Designing a nanobody against a bacterial DUF503 protein

The target was a bacterial DUF503 domain-containing protein, possibly a single domain of a longer chain. The modelled binding site lay across a helix and a neighbouring strand.

Target sequence: MVVGLITWELHLEGCRSLKDKRHVLKSLKDRLHNRFNVSAAETAHQDLWQRAELTACVVSNERGHAENVLREADRLVDGAAGARIVDTSTSFL

Starting nanobody sequence: QLQLVESGGGLVQAGGSMRLSCAASRNVRFFIMGWHRQAPGKQRELVAKIDGGETYYADSVKGRFTISRDNTKNTVYLQMNSLKVEDTAVYYCAASLFLSDPFYWGQGTQVTVSS

Predicted complex (target, then binder):
């Protein structure tokens, strides 16, 4: 059993309120959940309008499957409007 | 999408040195980064890669080439010493999150080693 984690540091240049930020993050989380069997949440910077830390995780019995999910999740976030990836980190448990 | 841009190639005499650079469009500190090369009429071959703190080199370049990265500049380097005519090729920067992934590729930079 593996648990794969990916964390994105995001810049949200167009956000001018926490309401704007919540809208962008909700869209990202919805898209991740529509494509992948992952859990996703904002894990830091909750009080900043233009910055977010978004974390997703996947559980699998195969390392390769977890890697594929995390890779495709990264492609989705990297291509999304409204957020720019400043940093990405991955880990496995 | 991740973009990679190589620079630093050109003409060099055999026995000489050259450093290639690869600038990435986003932070790649958790990516596996590598250099591949393709000589005319040959298949693209792995030259070097770096994964965290671990490095790997093709046998043909061990002891002569060094891969390194500067994560503050999102840049990967290939230091090439004691160059030989057979090192003549287009050098491509490559990146992936995991070893099993397809690579993102740069457009390549030409290295020509004259005797």
């Amino acid at each position: 059993m593996v648990v794969g984690l990916i964390t994105w540091e995001l810049h949200l240049e167009g956000c001018r309120s926490l309401k704007d930020k919540r809208h962008v993050l909700k869209s990202l989380k919805d898209r991740l959940h529509n494509r992948f069997n992952v859990s996703a949440a904002e894990t830091a910077h909750q009080d900043l309008w233009q910055r977010a830390e978004l974390t997703a995780c996947v559980v699998s019995n195969e390392r390769g499957h977890a890697e594929n999910v995390l890779r495709e999740a990264d492609r989705l976030v990297d291509g999304a409007a409204g957020a720019r990836i400043v940093d990405t980190s991955t880990s496995f448990l | 999408q991740l973009q990679l841009v190589e620079s630093g190639g050109g003409l060099v005499q055999a026995g000489g040195s050259m450093r290639l650079s690869c600038a990435a469009s986003r932070n790649v500190r958790f990516f596996i980064m590598g250099w591949h090369r393709q000589a005319p009429g040959k298949q693209r071959e792995l030259v070097a890669k770096i994964d965290g703190g671990e490095t790997y080199y093709a046998d043909s370049v061990k002891g002569r080439f060094t891969i390194s990265r500067d994560n503050t500049k999102n840049t990967v380097y290939l230091q090439m010493n004691s160059l030989k005519v057979e090192d003549t090729a287009v050098y491509y920067c490559a990146a992936s999150l995991f070893l099993s992934d397809p690579f993102y590729w740069g457009q390549g930079t030409q290295v020509t080693v004259s005797s």

The target's helix presented L70 among the charged residues E67, R71, E72, D74, R75 and D78, while its strand contributed I85 through T90, along with F92. Numbering is sequential along each chain: below, residues 67 to 92 are always the target's, and all mutations are the nanobody's. All structures and outcomes were computed rather than measured, with each change judged by its predicted interface. Every candidate was made from and compared with the working design, the best so far.

1. F98N+D101Y changed the nanobody's CDR3 loop, where F98 rested against target E67, L70, T90 and F92, and D101 formed a salt bridge with R71. The candidate came out behind in the prediction. No reliable pose emerged, perhaps because small, polar asparagine could not cover the patch beneath the ring.

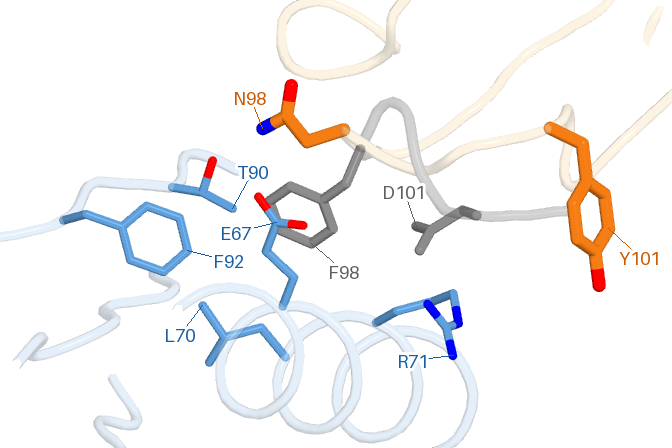
F98N+D101Y is overlaid on the earlier pose, with old side chains gray, new ones orange, and target E67, L70, R71, T90 and F92 blue. Dashes in these pictures mark polar contacts in a single prediction; the text follows the consensus of the predictions, so the two can differ.

2. F98W+Y104D enlarged that same ring and replaced Y104, which leaned on target R75. The pair was predicted to weaken binding. The nanobody's placement was uncertain; tryptophan may have been too bulky, or aspartate unwelcome near acidic D74 and D78.

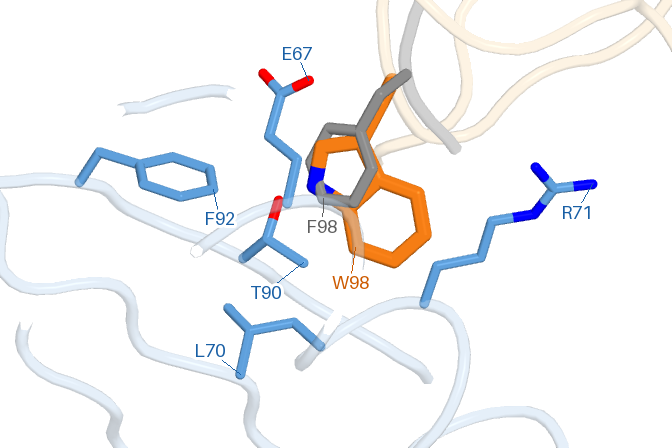
F98W is shown with target E67, L70, R71, T90 and F92.

3. F30N+F103D replaced F30 in CDR1, which touched target S89, and F103 in CDR3, which had no steady partner. The modelled interface improved, and this became the working design. N30 hydrogen-bonded to the backbone of T88, while D103 formed a salt bridge with R71 and bonded through its backbone to R75. Nanobody S100 switched its hydrogen bond from E67 to R71, and Y104 gained one to D74. Polar groups plausibly suited both the strand backbone and the arginines, though neither mutation was tested alone.

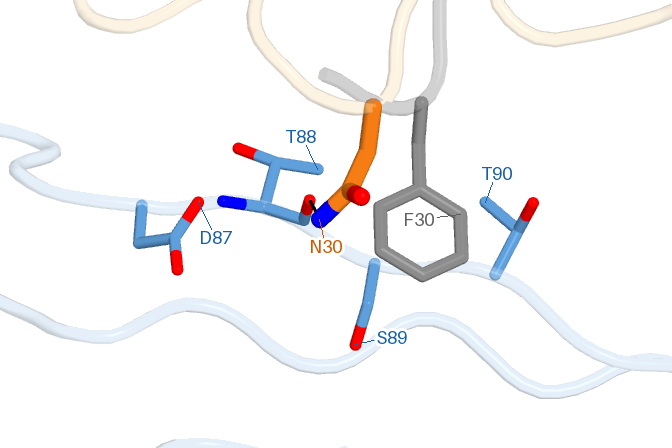
F30N is shown with target D87, T88, S89 and T90.

4. N30Q+F98D lengthened the amide bonded to T88 and put an acid in place of the ring lying on L70 and F92. This fell far behind in the prediction. There was no dependable pose, but burying a carboxylate on a nonpolar patch beside E67 would probably be costly.

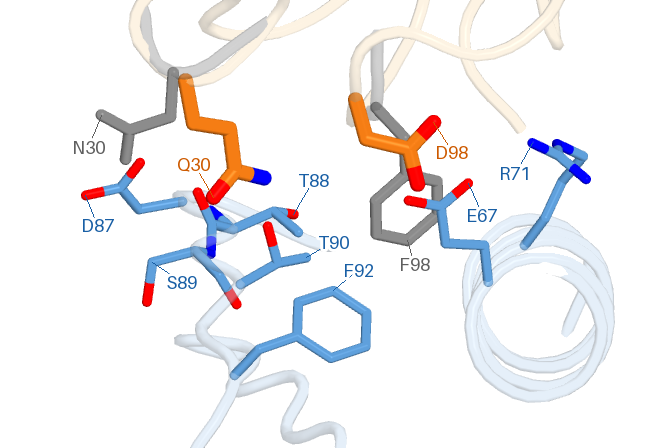
N30Q+F98D is overlaid on the earlier pose, with target E67, R71, D87, T88, S89, T90 and F92.

5. N30F+I32P restored phenylalanine at the position bonded to T88 and replaced I32, which made no steady contact. The combination was predicted to be harmful. F30 lay against D87 and S89 without the backbone bond, and P32 found no partner. Either the missing bond or a proline-distorted loop could explain the result.

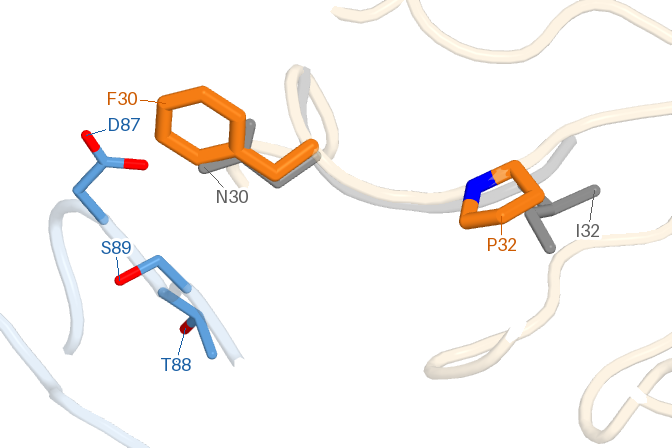
N30F+I32P is shown with target D87, T88 and S89.

6. L97D+F98N replaced L97, which sat against target D74, and F98, which spanned helix and strand. The modelled interface deteriorated sharply, leaving no trustworthy pose. Lost nonpolar surface and repulsion between D97 and D74 were both plausible causes.

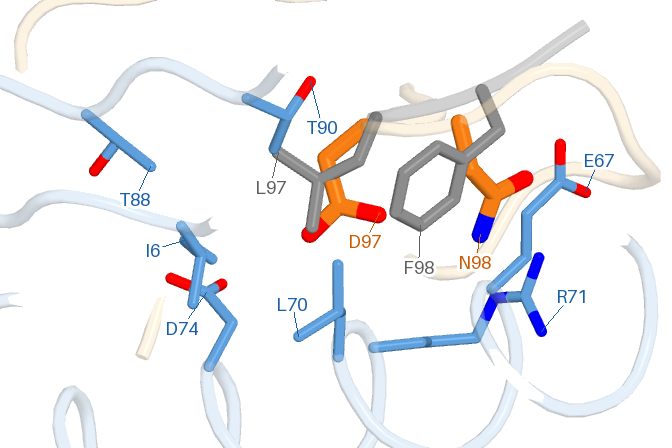
L97D+F98N is overlaid on the earlier pose, with target I6, E67, L70, R71, D74, T88 and T90.

7. N27F+N30P+F98I removed the asparagines bonded to the backbones of V86 and T88, along with the ring on L70 and F92. Binding was predicted to weaken greatly. The pose was unresolved. Proline cannot donate a hydrogen bond, and isoleucine, although nonpolar, may have fitted less well than a flat ring.

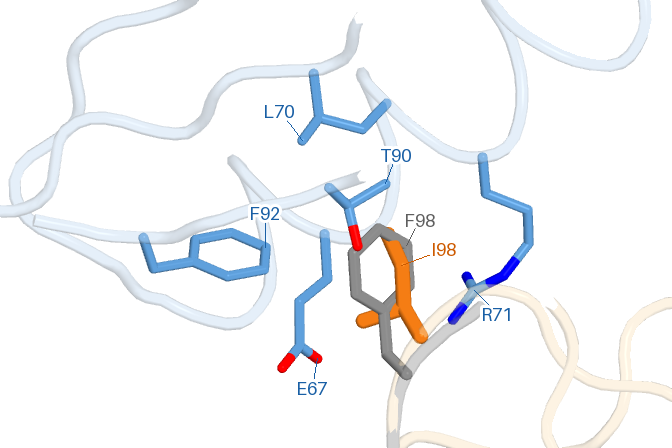
F98I is shown with target E67, L70, R71, T90 and F92.

8. F31Y+E54S added a hydroxyl to F31, which only grazed target D74 and T88, and changed E54, a CDR2 residue without steady contacts. The candidate came out ahead in the prediction, and both mutations were kept. Y31 hydrogen-bonded to D74 and T88 and rested against the latter, while S54 remained unengaged. Nanobody R26 gave up its own bonds to D74 and T88, and L97 reached T90. The hydroxyl bridging helix and strand seemed the likelier source of the gain.

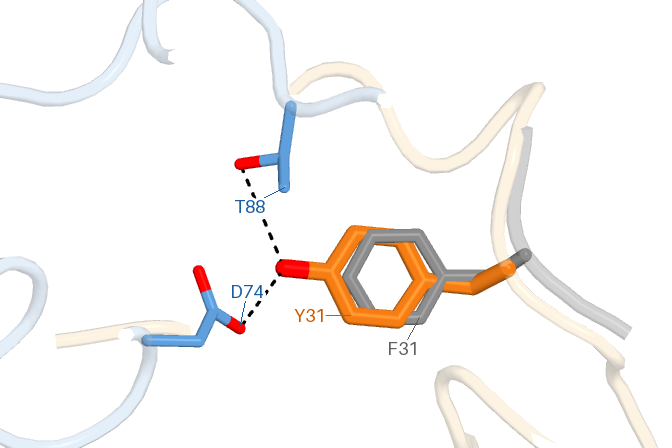
F31Y is shown with target D74 and T88.

9. N27F+Y104H replaced N27, by then hydrogen-bonded to D87, and Y104, bonded to D74. The pair was predicted to be very harmful. F27 lay against V86 and D87 and made a backbone-to-backbone bond with V86, but H104 had no steady partner, and Y31 also lost its bond to D74. The new packing apparently could not repay the lost bonds to the aspartates.

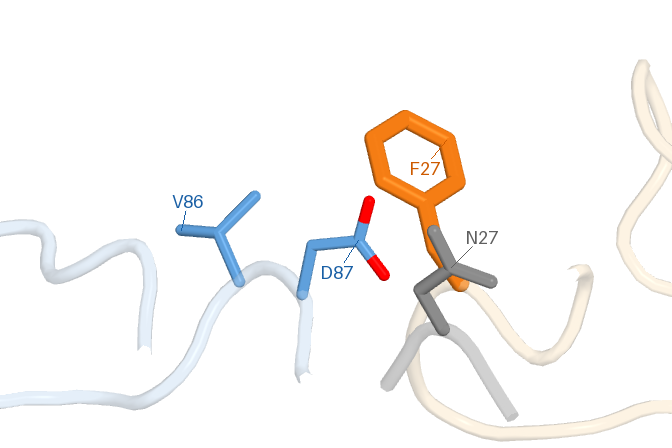
N27F is shown with target V86 and D87.

10. R26K+Y104R altered R26, which formed a salt bridge with D78 and touched I85, and the tyrosine bonded to D74. The prediction put this candidate far behind, with no settled pose. Positive charge alone seemed insufficient near these acids; side-chain shape probably mattered too.

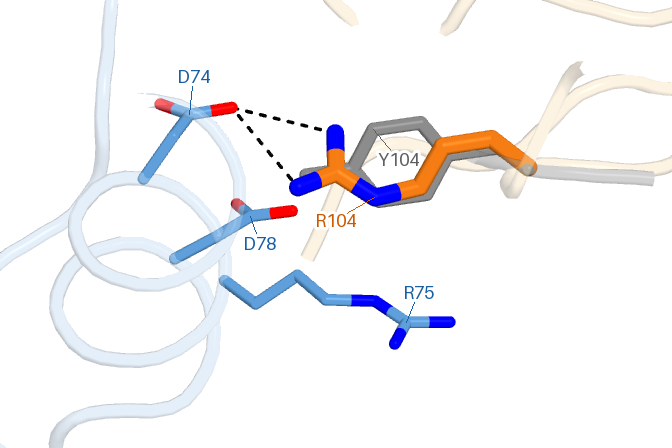
Y104R is shown with target D74, R75 and D78.

11. R26Y+N27V exchanged the CDR1 residues that held D78 and D87. The modelled interface deteriorated badly. The nanobody could not be placed reliably, possibly because tyrosine lacked the charge for D78 and valine the polar group for D87.

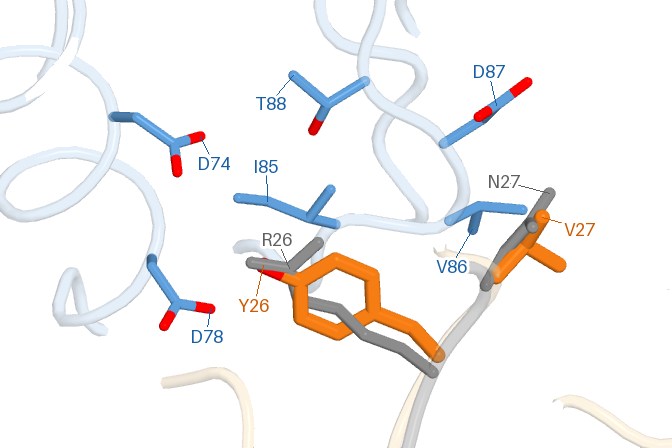
R26Y+N27V is shown with target D74, D78, I85, V86, D87 and T88.

12. Y56N+S100G replaced Y56 in CDR2, which had no steady contact, and S100, which hydrogen-bonded to R71. The pair was predicted to strengthen binding and joined the working design. Neither new residue held the target, although Y104 now rested on D78. Glycine may have let CDR3 relax, but the contacts did not clearly explain the gain.

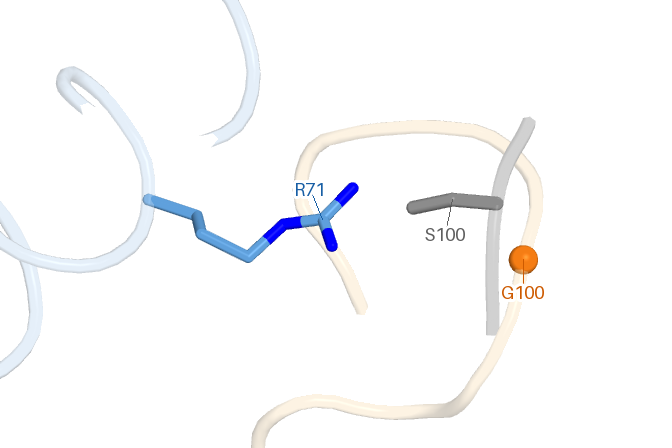
S100G is shown with target R71.

13. R26F+D103Q+Y104N removed the charges paired with D78 and R71, plus the tyrosine touching D74 and D78. Predicted binding was much weaker, and no clear pose emerged. Losing R26 and Y104 together may have left the helix's aspartates short of partners.

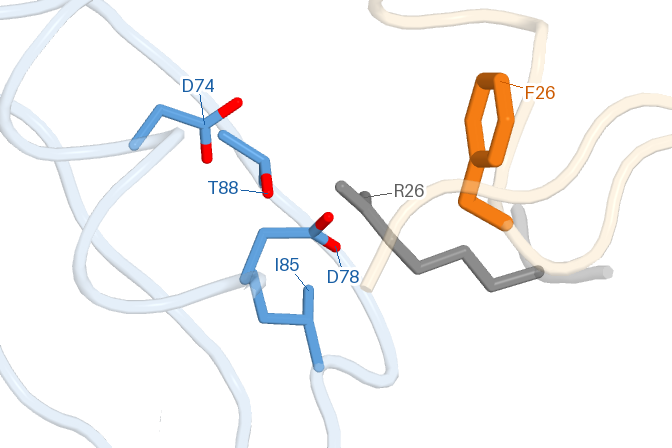
R26F is overlaid on the earlier pose, with target D74, D78, I85 and T88.

14. Y31L+L99E replaced the tyrosine bridging D74 and T88 and a leucine that only brushed R71. This came out far behind in the prediction. Neither L31 nor E99 made steady contact, and N27 lost its bond to D87. R26 regained its salt bridge with D74, which apparently could not substitute for the tyrosine.

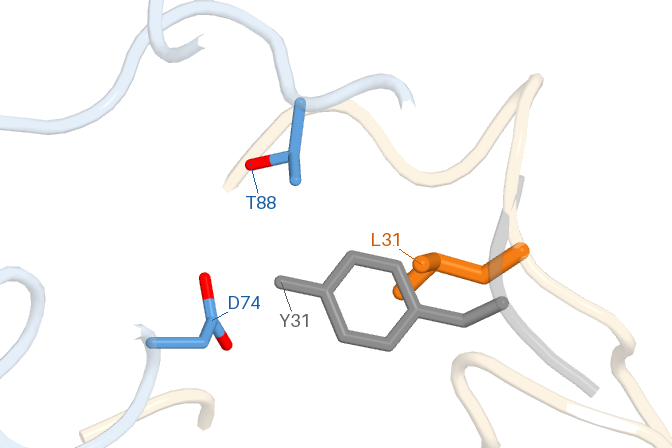
Y31L is shown with target D74 and T88.

15. Y31I+L99M changed the same bridging tyrosine and the same leucine near R71. The modelled interface deteriorated, though less severely. Neither new side chain engaged the target, while R26 returned to D74 and T88. Both candidates lacked the tyrosine, which suggested that its loss was the shared problem.

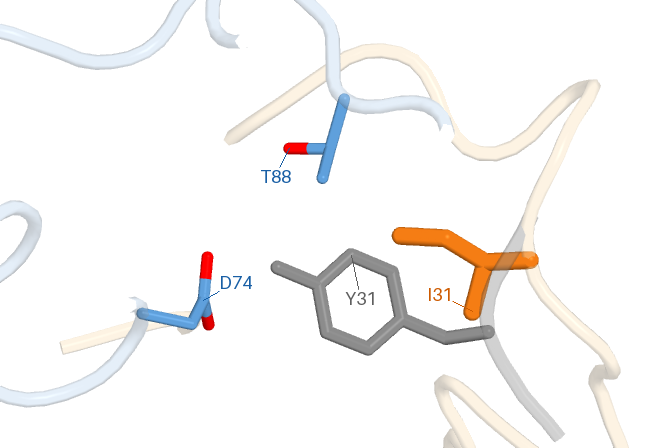
Y31I is shown with target D74 and T88.

16. F98R+Y104N replaced the ring covering L70 and F92 and the ring beside D74 and D78. Together they were predicted to be highly harmful. The pose was uncertain, but arginine probably suited the nonpolar patch poorly, and asparagine may have been too short to reach D74.

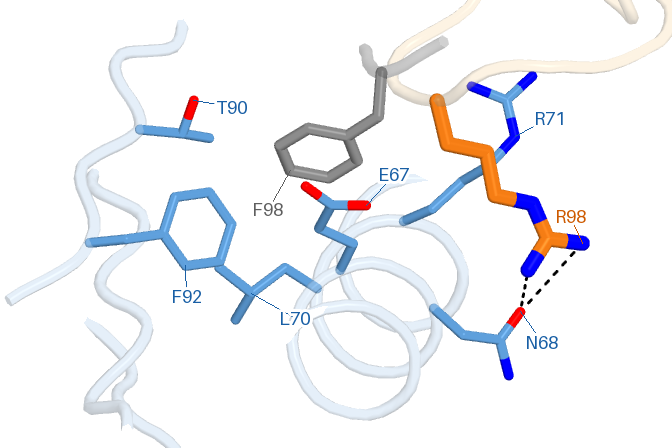
F98R is shown with target E67, N68, L70, R71, T90 and F92.

17. R26Q+R29N+Y31S neutralized the arginines paired with D78 and D87 and shortened the residue bridging D74 and T88. The candidate trailed far behind in the prediction, without a reliable pose. The replacements were still polar, but presumably lacked the necessary charge or reach.

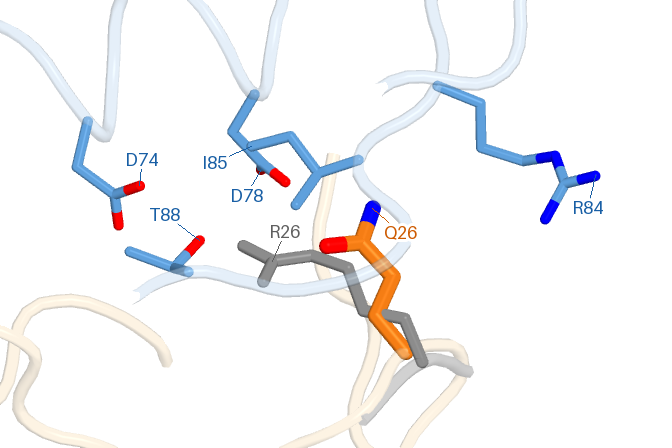
R26Q is overlaid on the earlier pose, with target D74, D78, R84, I85 and T88.

18. L99E+D101R+D103Q changed L99, which skimmed R71, D101, by then without a steady partner, and D103, which formed a salt bridge with R71. The modelled interface improved, and all three were kept. E99 and R101 bonded to R71 through their backbones, and R101 formed a salt bridge with E72 despite the nearby positive charge of R71. Q103 traded its predecessor's salt bridge for hydrogen bonds to D74 and the backbone of R71. This wider network probably outweighed the costs, though no single mutation could be credited. The presence of E99 here also pointed toward Y31L as the main problem in candidate 14.

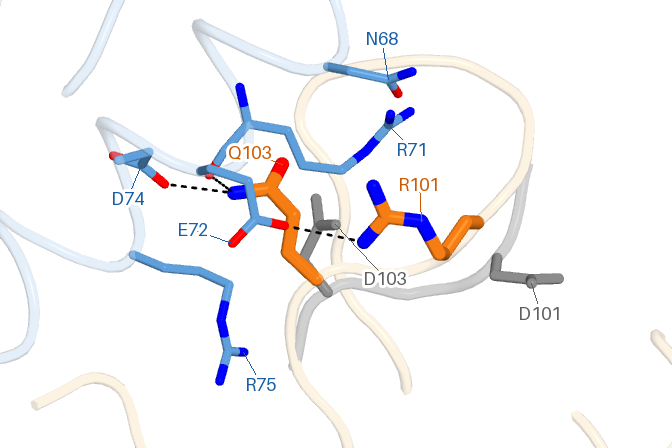
D101R+D103Q is shown with target N68, R71, E72, D74 and R75.

Candidate 18 was the best overall, far ahead of the starting nanobody in the prediction. It carried F30N+F31Y+E54S+Y56N+L99E+S100G+D101R+F103Q.

Final sequence: QLQLVESGGGLVQAGGSMRLSCAASRNVRNYIMGWHRQAPGKQRELVAKIDGGSTNYADSVKGRFTISRDNTKNTVYLQMNSLKVEDTAVYYCAASLFEGRPQYWGQGTQVTVSS

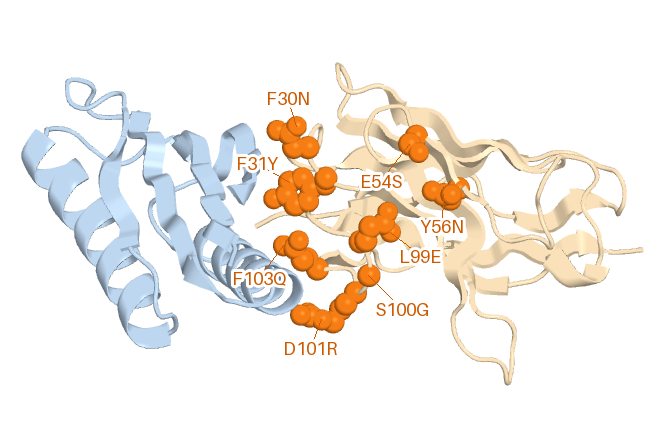
The final complex is shown with the target pale blue, the nanobody pale orange, and side chains that differ from the start as orange spheres.

The predictions favored a binder with a nonpolar core contact surrounded by well-placed polar groups. In CDR3, that meant leucine at 97 and phenylalanine at 98, the latter covering target L70, T90 and F92. In CDR1, it meant arginines at 26 and 29 for D78 and D87, asparagines at 27 and 30 to hydrogen-bond with the strand, and tyrosine at 31 to bridge D74 and T88. Along the helix, the favored set was R101 for E72, Q103 for R71 and D74, and Y104 for D74, R75 and D78.

The predictions disfavored every candidate that replaced R26, N27, F98 or Y104, even with similar chemistry, and every one that gave up N30 or Y31. Positions 99, 100, 101 and 103 left more room for change. Because mutations always came in groups, these preferences were best supported where several different candidates agreed.